# A nanobody against an Acetobacteraceae epimerase/dehydratase

Let's begin with an arginine. It sits on a helix of our target, where the starting nanobody meets it with a salt bridge, a hydrogen bond and nonpolar side chains. The target is an NAD-dependent epimerase/dehydratase domain-containing protein from Acetobacteraceae, and we may be looking at just one domain of it. Every structure and binding outcome here is a computed prediction, with no assay behind it.

Here is the target: MPDDRYRIRASVMRLPQVHDRAKQGLITPLIETFRQNGTCAYVGDGSNLWPAAHVLDVARLYRLAIEKGATGAAWHAVAEEGVAMRDIVETLGRRLDLPVRPITPDEAAAFFGRLAMFAGFDMRASSALTRQALGWEAVGPGLITDLEQLEVGD

And here is the starting nanobody: QVQLVESGGGSVQAGGSLRLSCAASGRTDSILLMAWFRQAPGKERENVAVIEIIDGKPYYAESVKGRFTISRDNAKNTVYLQMNSLKPEDTAVYYCAAVVLDEDEFGIHGINMYWGQGTQVTVSS

Folding the sequences together gives this model.
């Protein structure tokens, strides 16, 4: 195997919702849940935050890491440090033509199933050190922009 | 899981050309980047070229700019390295690599890097 300089850790690193118009990480199975239930939902007031990054910005990050011989480091590929869950869910409601409602934390397990461990939680993340070390800038569209143009291929 | 198979290595005189191929198989729709690296005897492995798979943008090490071209054929999930004006210092084992965006059953993403076995390129003076 190559030396550690060129090894990306198959690591515990958590990536944000890596998105384009077709797939958006945890949001993709969330969409399936909303379609199955015929309703979109957020927990409480939906103020919990999910981080995000466009897939091309993630690709550029790792290209820079290759060029600098730094693929062995843990990188936080975060373009948006937190997008409110309510904004995500309301955008999906409009795009999917489904009603949107708040639910209580007690209702989350029944509504979301295994996704309940994520749906109501704040997952904010920062990429300040990544930007500084690699000169990385996120220039792609934001998560909401991609969701407004979500490819609903049925 | 992604598997990478290089081909096209061999011996050539200085000034000659070779074209390396790297065929990817497995979960190829999750590949973000493909890259060529090389390692000469006694030296550290170094990046030669990278291509961003989604938009096709190529990037090159300074030592090979103008002589090497990385390209892709998405229909075949194959990446090429056209090496022109070869020099004895280009002699190395050339490795293909892929940076892959994996996801688990929940949709949580991870980044993994996969490597081919390498192909020898020898440039004689």
């Amino acid at each position: 195997m190559p030396d550690d300089r060129y090894r990306i850790r198959a690591s515990v690193m958590r990536l944000p919702q890596v998105h384009d118009r077709a797939k958006q990480g945890l949001i993709t199975p969330l969409i399936e849940t909303f379609r199955q239930n015929g309703t979109c939902a957020y927990v409480g007031d939906g103020s919990n935050l999910w981080p995000a990054a466009h897939v091309l910005d993630v690709a550029r990050l790792y290209r820079l890491a290759i060029e600098k011989g730094a693929t062995g480091a843990a990188w936080h590929a975060v373009a948006e440090e937190g997008v409110a869950m309510r904004d995500i869910v309301e955008t999906l409601g409009r795009r999917l033509d489904l009603p949107v409602r708040p639910i209580t934390p007690d209702e989350a397990a029944a509504f979301f199933g295994r996704l309940a461990m994520f749906a109501g939680f704040d997952m904010r993340a920062s990429s300040a050190l990544t930007r500084q070390a690699l000169g990385w800038e996120a220039v792609g569209p934001g998560l909401i922009t991609d969701l407004e143009q979500l490819e609903v291929g049925d | 899981q992604v598997q990478l198979v290089e081909s096209g290595g061999g011996s050539v005189q200085a000034g000659g050309s070779l074209r390396l191929s790297c065929a990817a198989s497995g979960r190829t729709d999750s590949i973000l980047l493909m890259a060529w690296f090389r390692q000469a005897p006694g030296k550290e492995r170094e990046n030669v070229a990278v291509i961003e798979i989604i938009d096709g943008k190529p990037y090159y090490a300074e030592s090979v700019k103008g002589r090497f071209t990385i390209s892709r054929d998405n229909a075949k999930n194959t990446v090429y390295l056209q090496m022109n004006s070869l020099k004895p210092e280009d002699t190395a084992v050339y490795y293909c690599a892929a940076v892959v965006l994996d996801e688990d059953e929940f949709g949580i993403h991870g980044i993994n890097m996969y490597w081919g076995q390498g192909t020898q390129v020898t440039v004689s003076s």

Numbering runs sequentially along each chain, without an antibody numbering scheme. Our arginine is the target's R63, on a helix with A59, Y62 and I66. The binder's CDR1, CDR2 and framework cover that helix, while CDR3 reaches toward the target's L15, V18 and F118. Each candidate is built on the running best and compared with it.

## The R63 helix and its neighbors

We start with L33W in CDR1, and if it goes ahead, the running best is predicted to remain by far the better binder. The binder's L33 nestles against the target's A59, Y62 and R63. With tryptophan, no reliable bound arrangement emerges, so we have no new contacts to read. Plausibly, this spot suits the size and shape of leucine, and the large rigid ring does not fit.

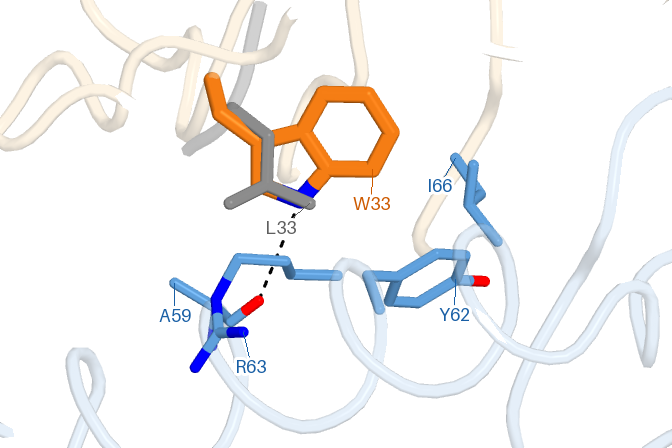
L33W beside target A59, Y62, R63 and I66, with the old side chain gray, the new one orange and the target's residues blue. The close-ups each come from a single predicted structure, whose polar contacts are dashed; the text counts only contacts that most of the models share.

Next is I108V in CDR3, which leaves the predicted association about where it is in the running best. Isoleucine leans on the target's F118, and valine touches both F118 and L26. Elsewhere, binder V50 picks up target I66, and binder H109 picks up G25. Either branched side chain seems adequate for this greasy patch, and we keep the starting design.

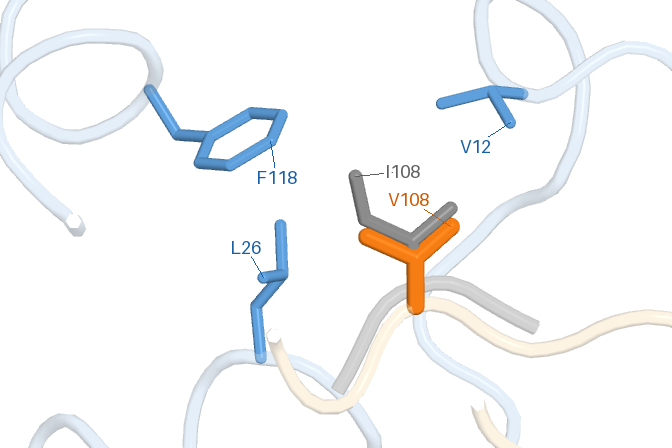
I108V with target V12, L26 and F118.

Now take L33P, Y59Q in CDR2 and E103M in CDR3 together: the modelled binder badly underperforms the running best. Originally, L33 rests on the helix, binder Y59 lies against target R63 and hydrogen bonds to it, and E103 has no lasting contact. The candidate cannot be placed on the target with confidence. Proline restricts the backbone and glutamine removes an aromatic face, but we cannot divide the blame among the edits.

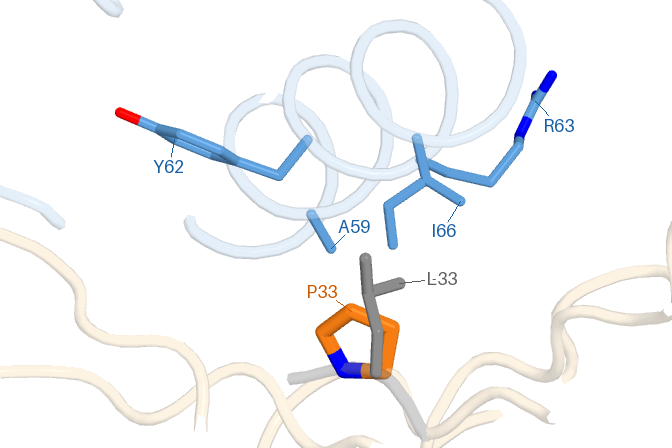
L33P, with the variant laid onto the earlier design's pose, near target A59, Y62, R63 and I66.

In the I111N candidate, edited in CDR3, the predicted hold on the target is essentially unchanged. Isoleucine contacts the target's I8, L15 and Y62, whereas asparagine only grazes R7. Binder L32 gains Y62, while L33 loses A59 and M113 loses I8. You might expect a penalty for giving up so much nonpolar contact, and the contacts do not explain its absence.

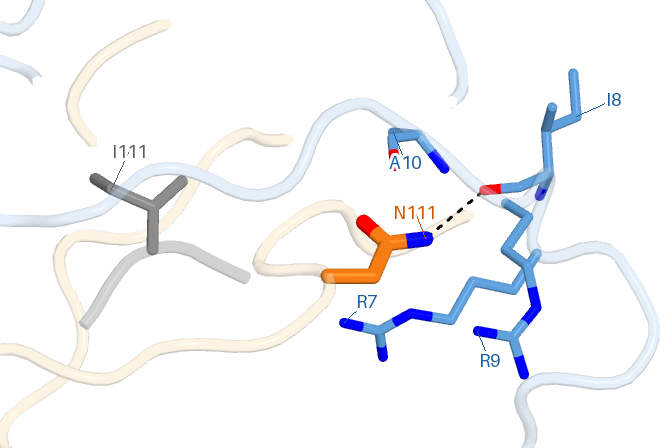
I111N, with the old binder laid onto the new pose, near target R7, I8, R9 and A10.

## The rim around K23 and R114

Compared with the running best, the binder carrying D29S in CDR1 shows no real change in predicted affinity. Aspartate only brushes the target's K23, and serine makes no consistent contact. Opposite charges this loosely associated probably contribute little.

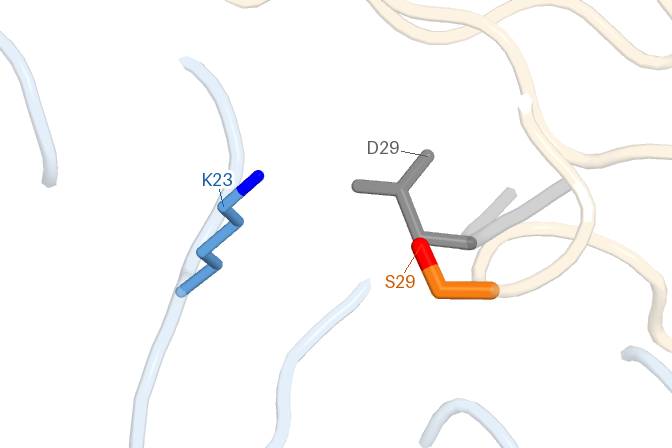
D29S near target K23.

If we make E105Q in CDR3, the running best is expected to be roughly matched. Glutamate and glutamine both just skim the target's R114. Removing the charge apparently costs little when the side chains hardly meet.

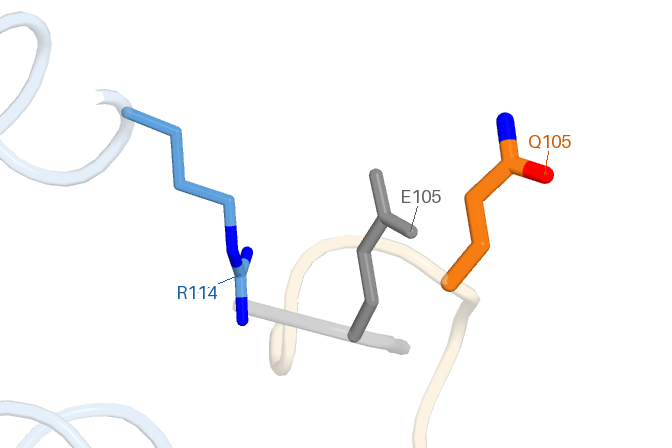
E105Q near target R114.

One position along, F106R leaves the modelled association much like that of the running best. Phenylalanine lightly touches the target's R114 and F118, and arginine keeps only a glancing contact with R114. That could bring like charges together, but they are probably too loosely engaged to matter.

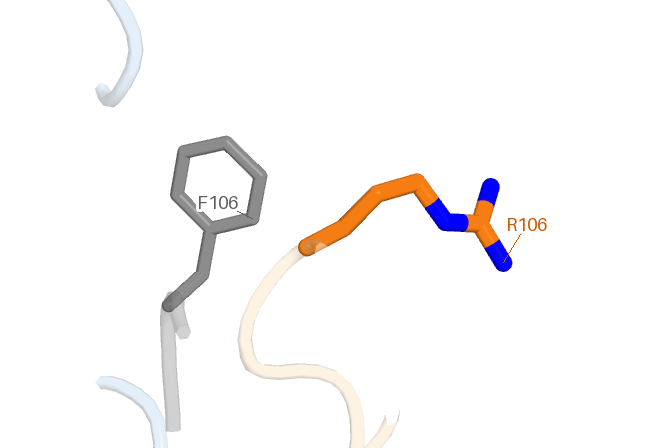
F106R, with the old binder laid onto the new pose and no target residue close enough to be drawn.

## Around Y62, I66 and L26

Consider V50A in CDR2: the predicted binder performs like the running best. Valine rests against the target's R63, and alanine no longer reaches it. Binder L33 trades A59 for I66, and binder E52 gains contact with R60. The neighbors may be making up for the smaller side chain.

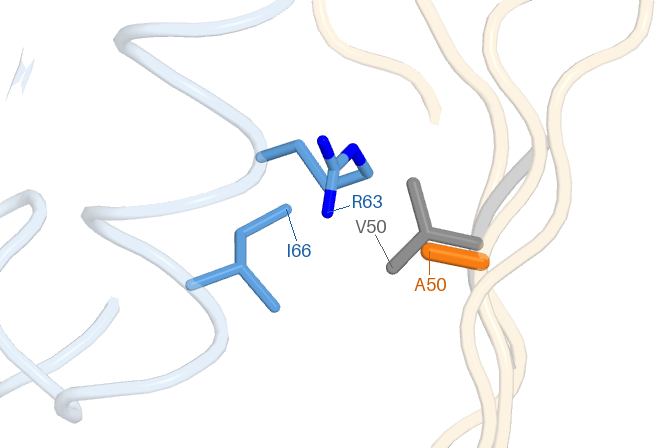
V50A with target R63 and I66.

With F106Y, the computed hold on the target is again about the same. The ring's faint contacts move from target R114 and F118 to L26 and R114, and binder E103 forms a salt bridge with K23. So a salt bridge can appear without an overall gain, perhaps because water competes well for exposed charges.

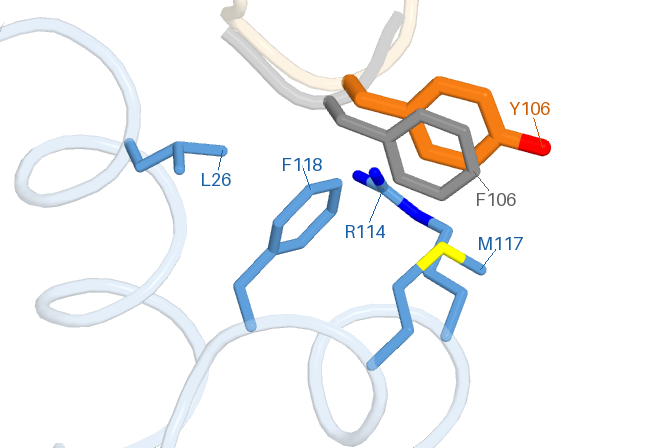
F106Y with target L26, R114, M117 and F118.

The binder carrying D55V in CDR2, with H109L and I111M in CDR3, shows about the same predicted affinity as the running best. Valine settles against target L56, which aspartate only grazes. Position 109 moves from target L15 to V18, and position 111 exchanges I8 and L15 for V58 while keeping Y62. Binder L32 also gains V55. This mostly reshuffles nonpolar contacts, and we are still on the starting design.

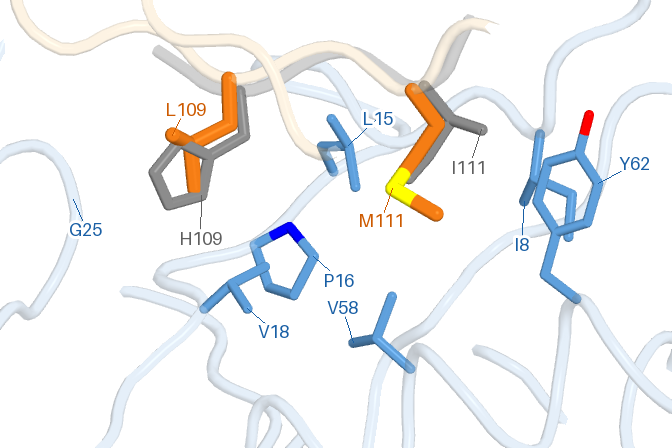
I111M and H109L with target L15, V18, V58, Y62 and their neighbors.

If M113R goes ahead in CDR3, the running best is predicted to be outperformed. Methionine lies against the target's I8 and I66, while arginine hydrogen bonds to Y62. A long side chain with a polar tip seems to suit this border between nonpolar surface and hydrogen bonding groups. We carry M113R forward.

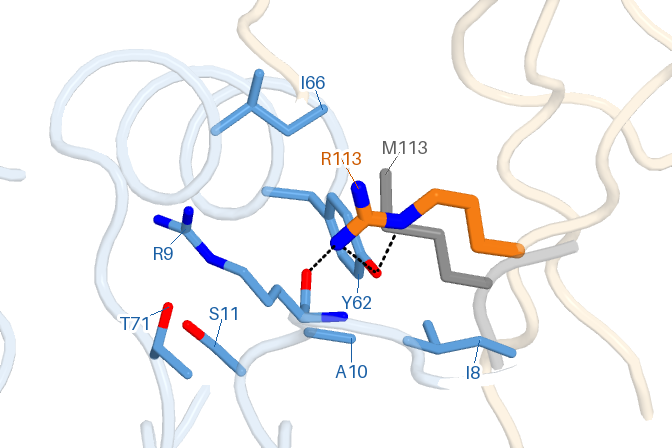
M113R with target I8, Y62, I66, T71 and their neighbors.

## CDR3 along V18, G25 and R114

Relative to this new running best, F106L does not appreciably alter the predicted association. In this background phenylalanine rests against the target's R114, and leucine does the same. The ring appears dispensable, but leucine adds nothing here, so F106 stays.

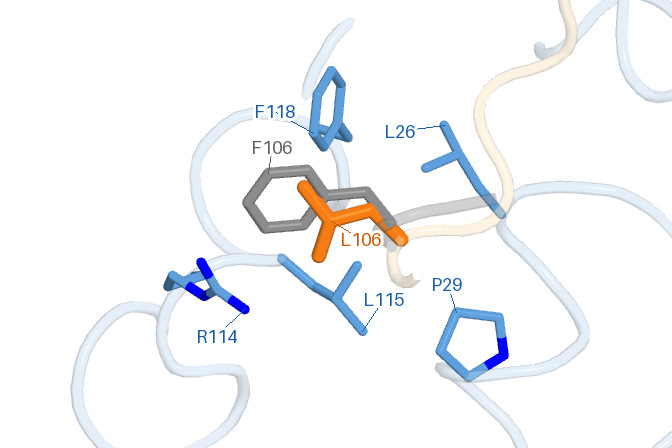
F106L with target L26, P29, R114, L115 and F118.

Now combine V100T, I108V and H109Q, all in CDR3: the modelled binder outperforms the running best. Position 100 has no steady contact before or after. Position 108 goes from resting on target L26 and F118 to merely brushing L26. Glutamine at 109 keeps histidine's hydrogen bond to the V18 backbone and its contacts with V18 and G25, but lets go of L15.

Elsewhere, binder G107 gains a backbone-to-backbone hydrogen bond with target L26, and binder E52 lies closer against R63. The loop may be seating better, though no single edit can take the credit, and I108V alone was neutral in the starting design. All three are carried forward.

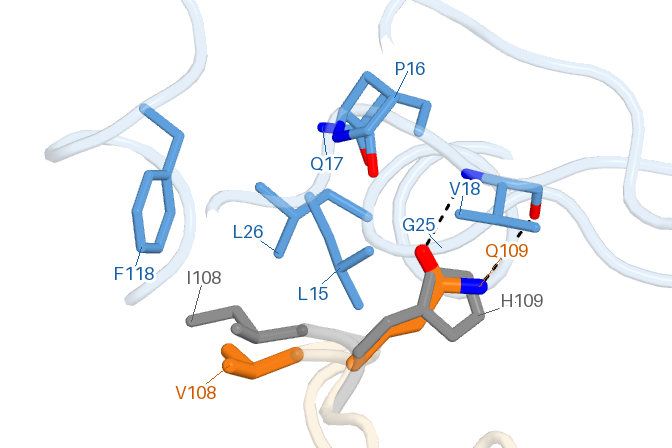
H109Q and I108V with target L15, V18, G25, L26, F118 and their neighbors.

We try F106L on this background, and the predicted hold on the target is stronger. Phenylalanine contacts target R114, while leucine reaches both R114 and L115. Binder E103 gains a salt bridge with K23, and E52 loses its close packing with R63. The same edit was neutral earlier, so the neighboring edits probably position leucine to reach L115. F106L joins the running best.

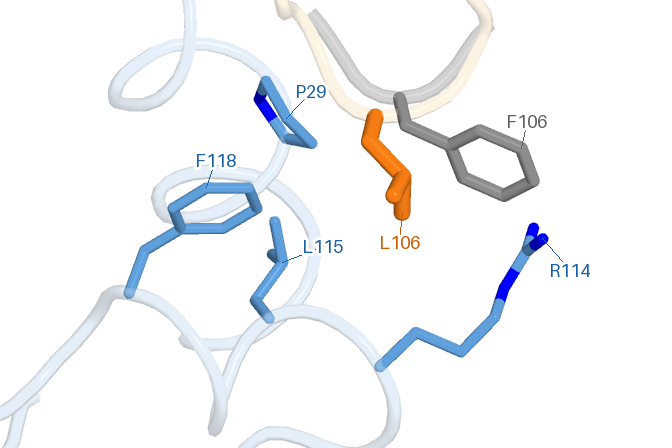
F106L with target P29, R114, L115 and F118.

## From L56 to T71

Compared with the running best, the binder carrying D55N shows no meaningful change in expected affinity. Aspartate and asparagine each make only fleeting contact with the target's L56. Charge seems unimportant at this edge, and we keep D55.

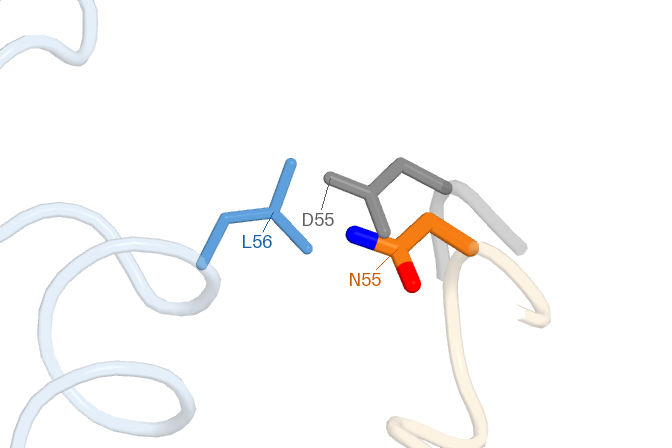
D55N near target L56.

If we make L101A in CDR3, the running best is predicted to be much the better binder. Leucine sits against the target's V18, while alanine only grazes L15. Binder L106 also loses L115, and new contacts from E52 to R63 and from Q109 to L15 do not compensate. Leucine probably fills a nonpolar space that supports the rest of the loop, so it stays.

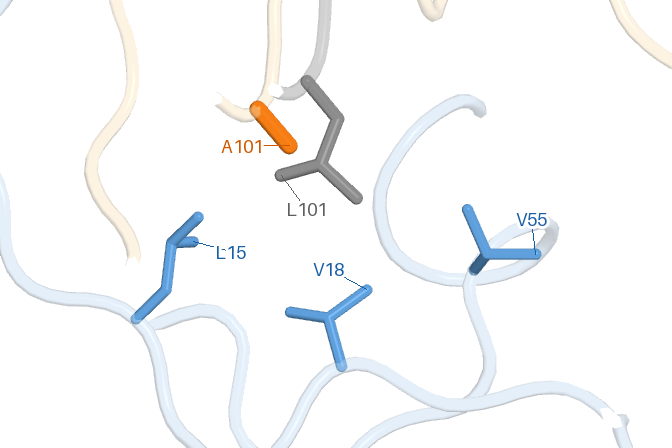
L101A with target L15, V18 and V55.

Together, L33E, Y59W and L101I greatly weaken the predicted association relative to the running best. Glutamate at 33 keeps target Y62 but loses A59 and R63. Tryptophan at 59 gives up tyrosine's hold on R63, while isoleucine at 101 keeps V18 and adds V58.

The whole binder shifts: its F37 and N47 leave target I66, and I54 leaves V55. Its R27 and R113 also come near like charges, the target's K23 and R9. A charge in leucine's nonpolar seat is a plausible culprit, but these edits are not separated, and none is kept.

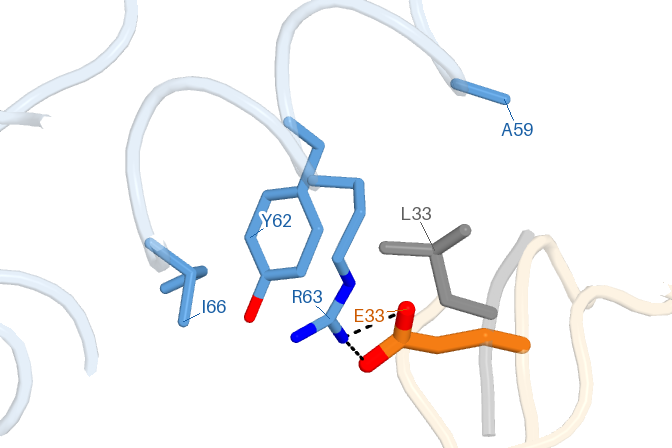
L33E with target A59, Y62, R63 and I66.

Take V50L in CDR2 with G107M and R113L in CDR3: the modelled binder falls far short of the running best. Leucine at 50 adds target I66 to R63. Methionine at 107 touches P29, but glycine's backbone hydrogen bond to L26 is gone. Leucine at 113 contacts Y6 and I8, giving up the hydrogen bond that arginine makes to T71 in this background.

The binder also loses Y59's hydrogen bond to R63, E105's salt bridge to R114 and L106's contact with L115. Added nonpolar contact seems a poor exchange for all this, although we cannot single out one edit.

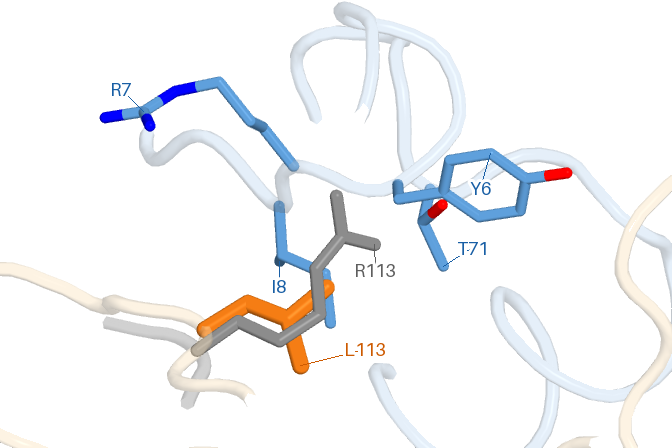
R113L with target Y6, R7, I8 and T71.

## What this target wants

The best design overall carries V100T, F106L, I108V, H109Q and M113R. It is predicted to bind far better than the start, with a confidently modelled interface.

Here is its sequence: QVQLVESGGGSVQAGGSLRLSCAASGRTDSILLMAWFRQAPGKERENVAVIEIIDGKPYYAESVKGRFTISRDNAKNTVYLQMNSLKPEDTAVYYCAAVTLDEDELGVQGINRYWGQGTQVTVSS

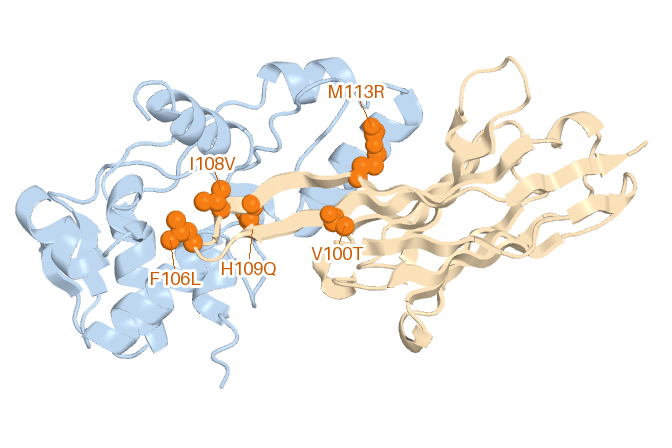
The whole final complex, with the target pale blue, the binder pale orange and the side chains that differ from the start as orange spheres.

The predictions favor two nonpolar anchors on the binder: L33 against the target's A59, Y62 and R63, and L101 against V18. Around R63, they favor keeping the binder's acidic E52 and aromatic, hydrogen bonding Y59, although neither is edited alone.

Along CDR3, they favor a long hydrogen bond donor, R113, near target Y62 and T71. They also favor T100, V108 and Q109 as a set, with Q109 bonding to the V18 backbone and G107 to that of L26. In that setting, leucine at 106 is preferred against R114 and L115.

Binder positions 29, 55, 105 and 111 look tolerant of the edits tried, as does shrinking V50. The predictions argue against a bulky ring at 33 and against trimming 101 to alanine. From combined edits, they also caution against proline or a charge at 33, replacing Y59, and trading the hydrogen bonds at 107 and 113 for nonpolar bulk.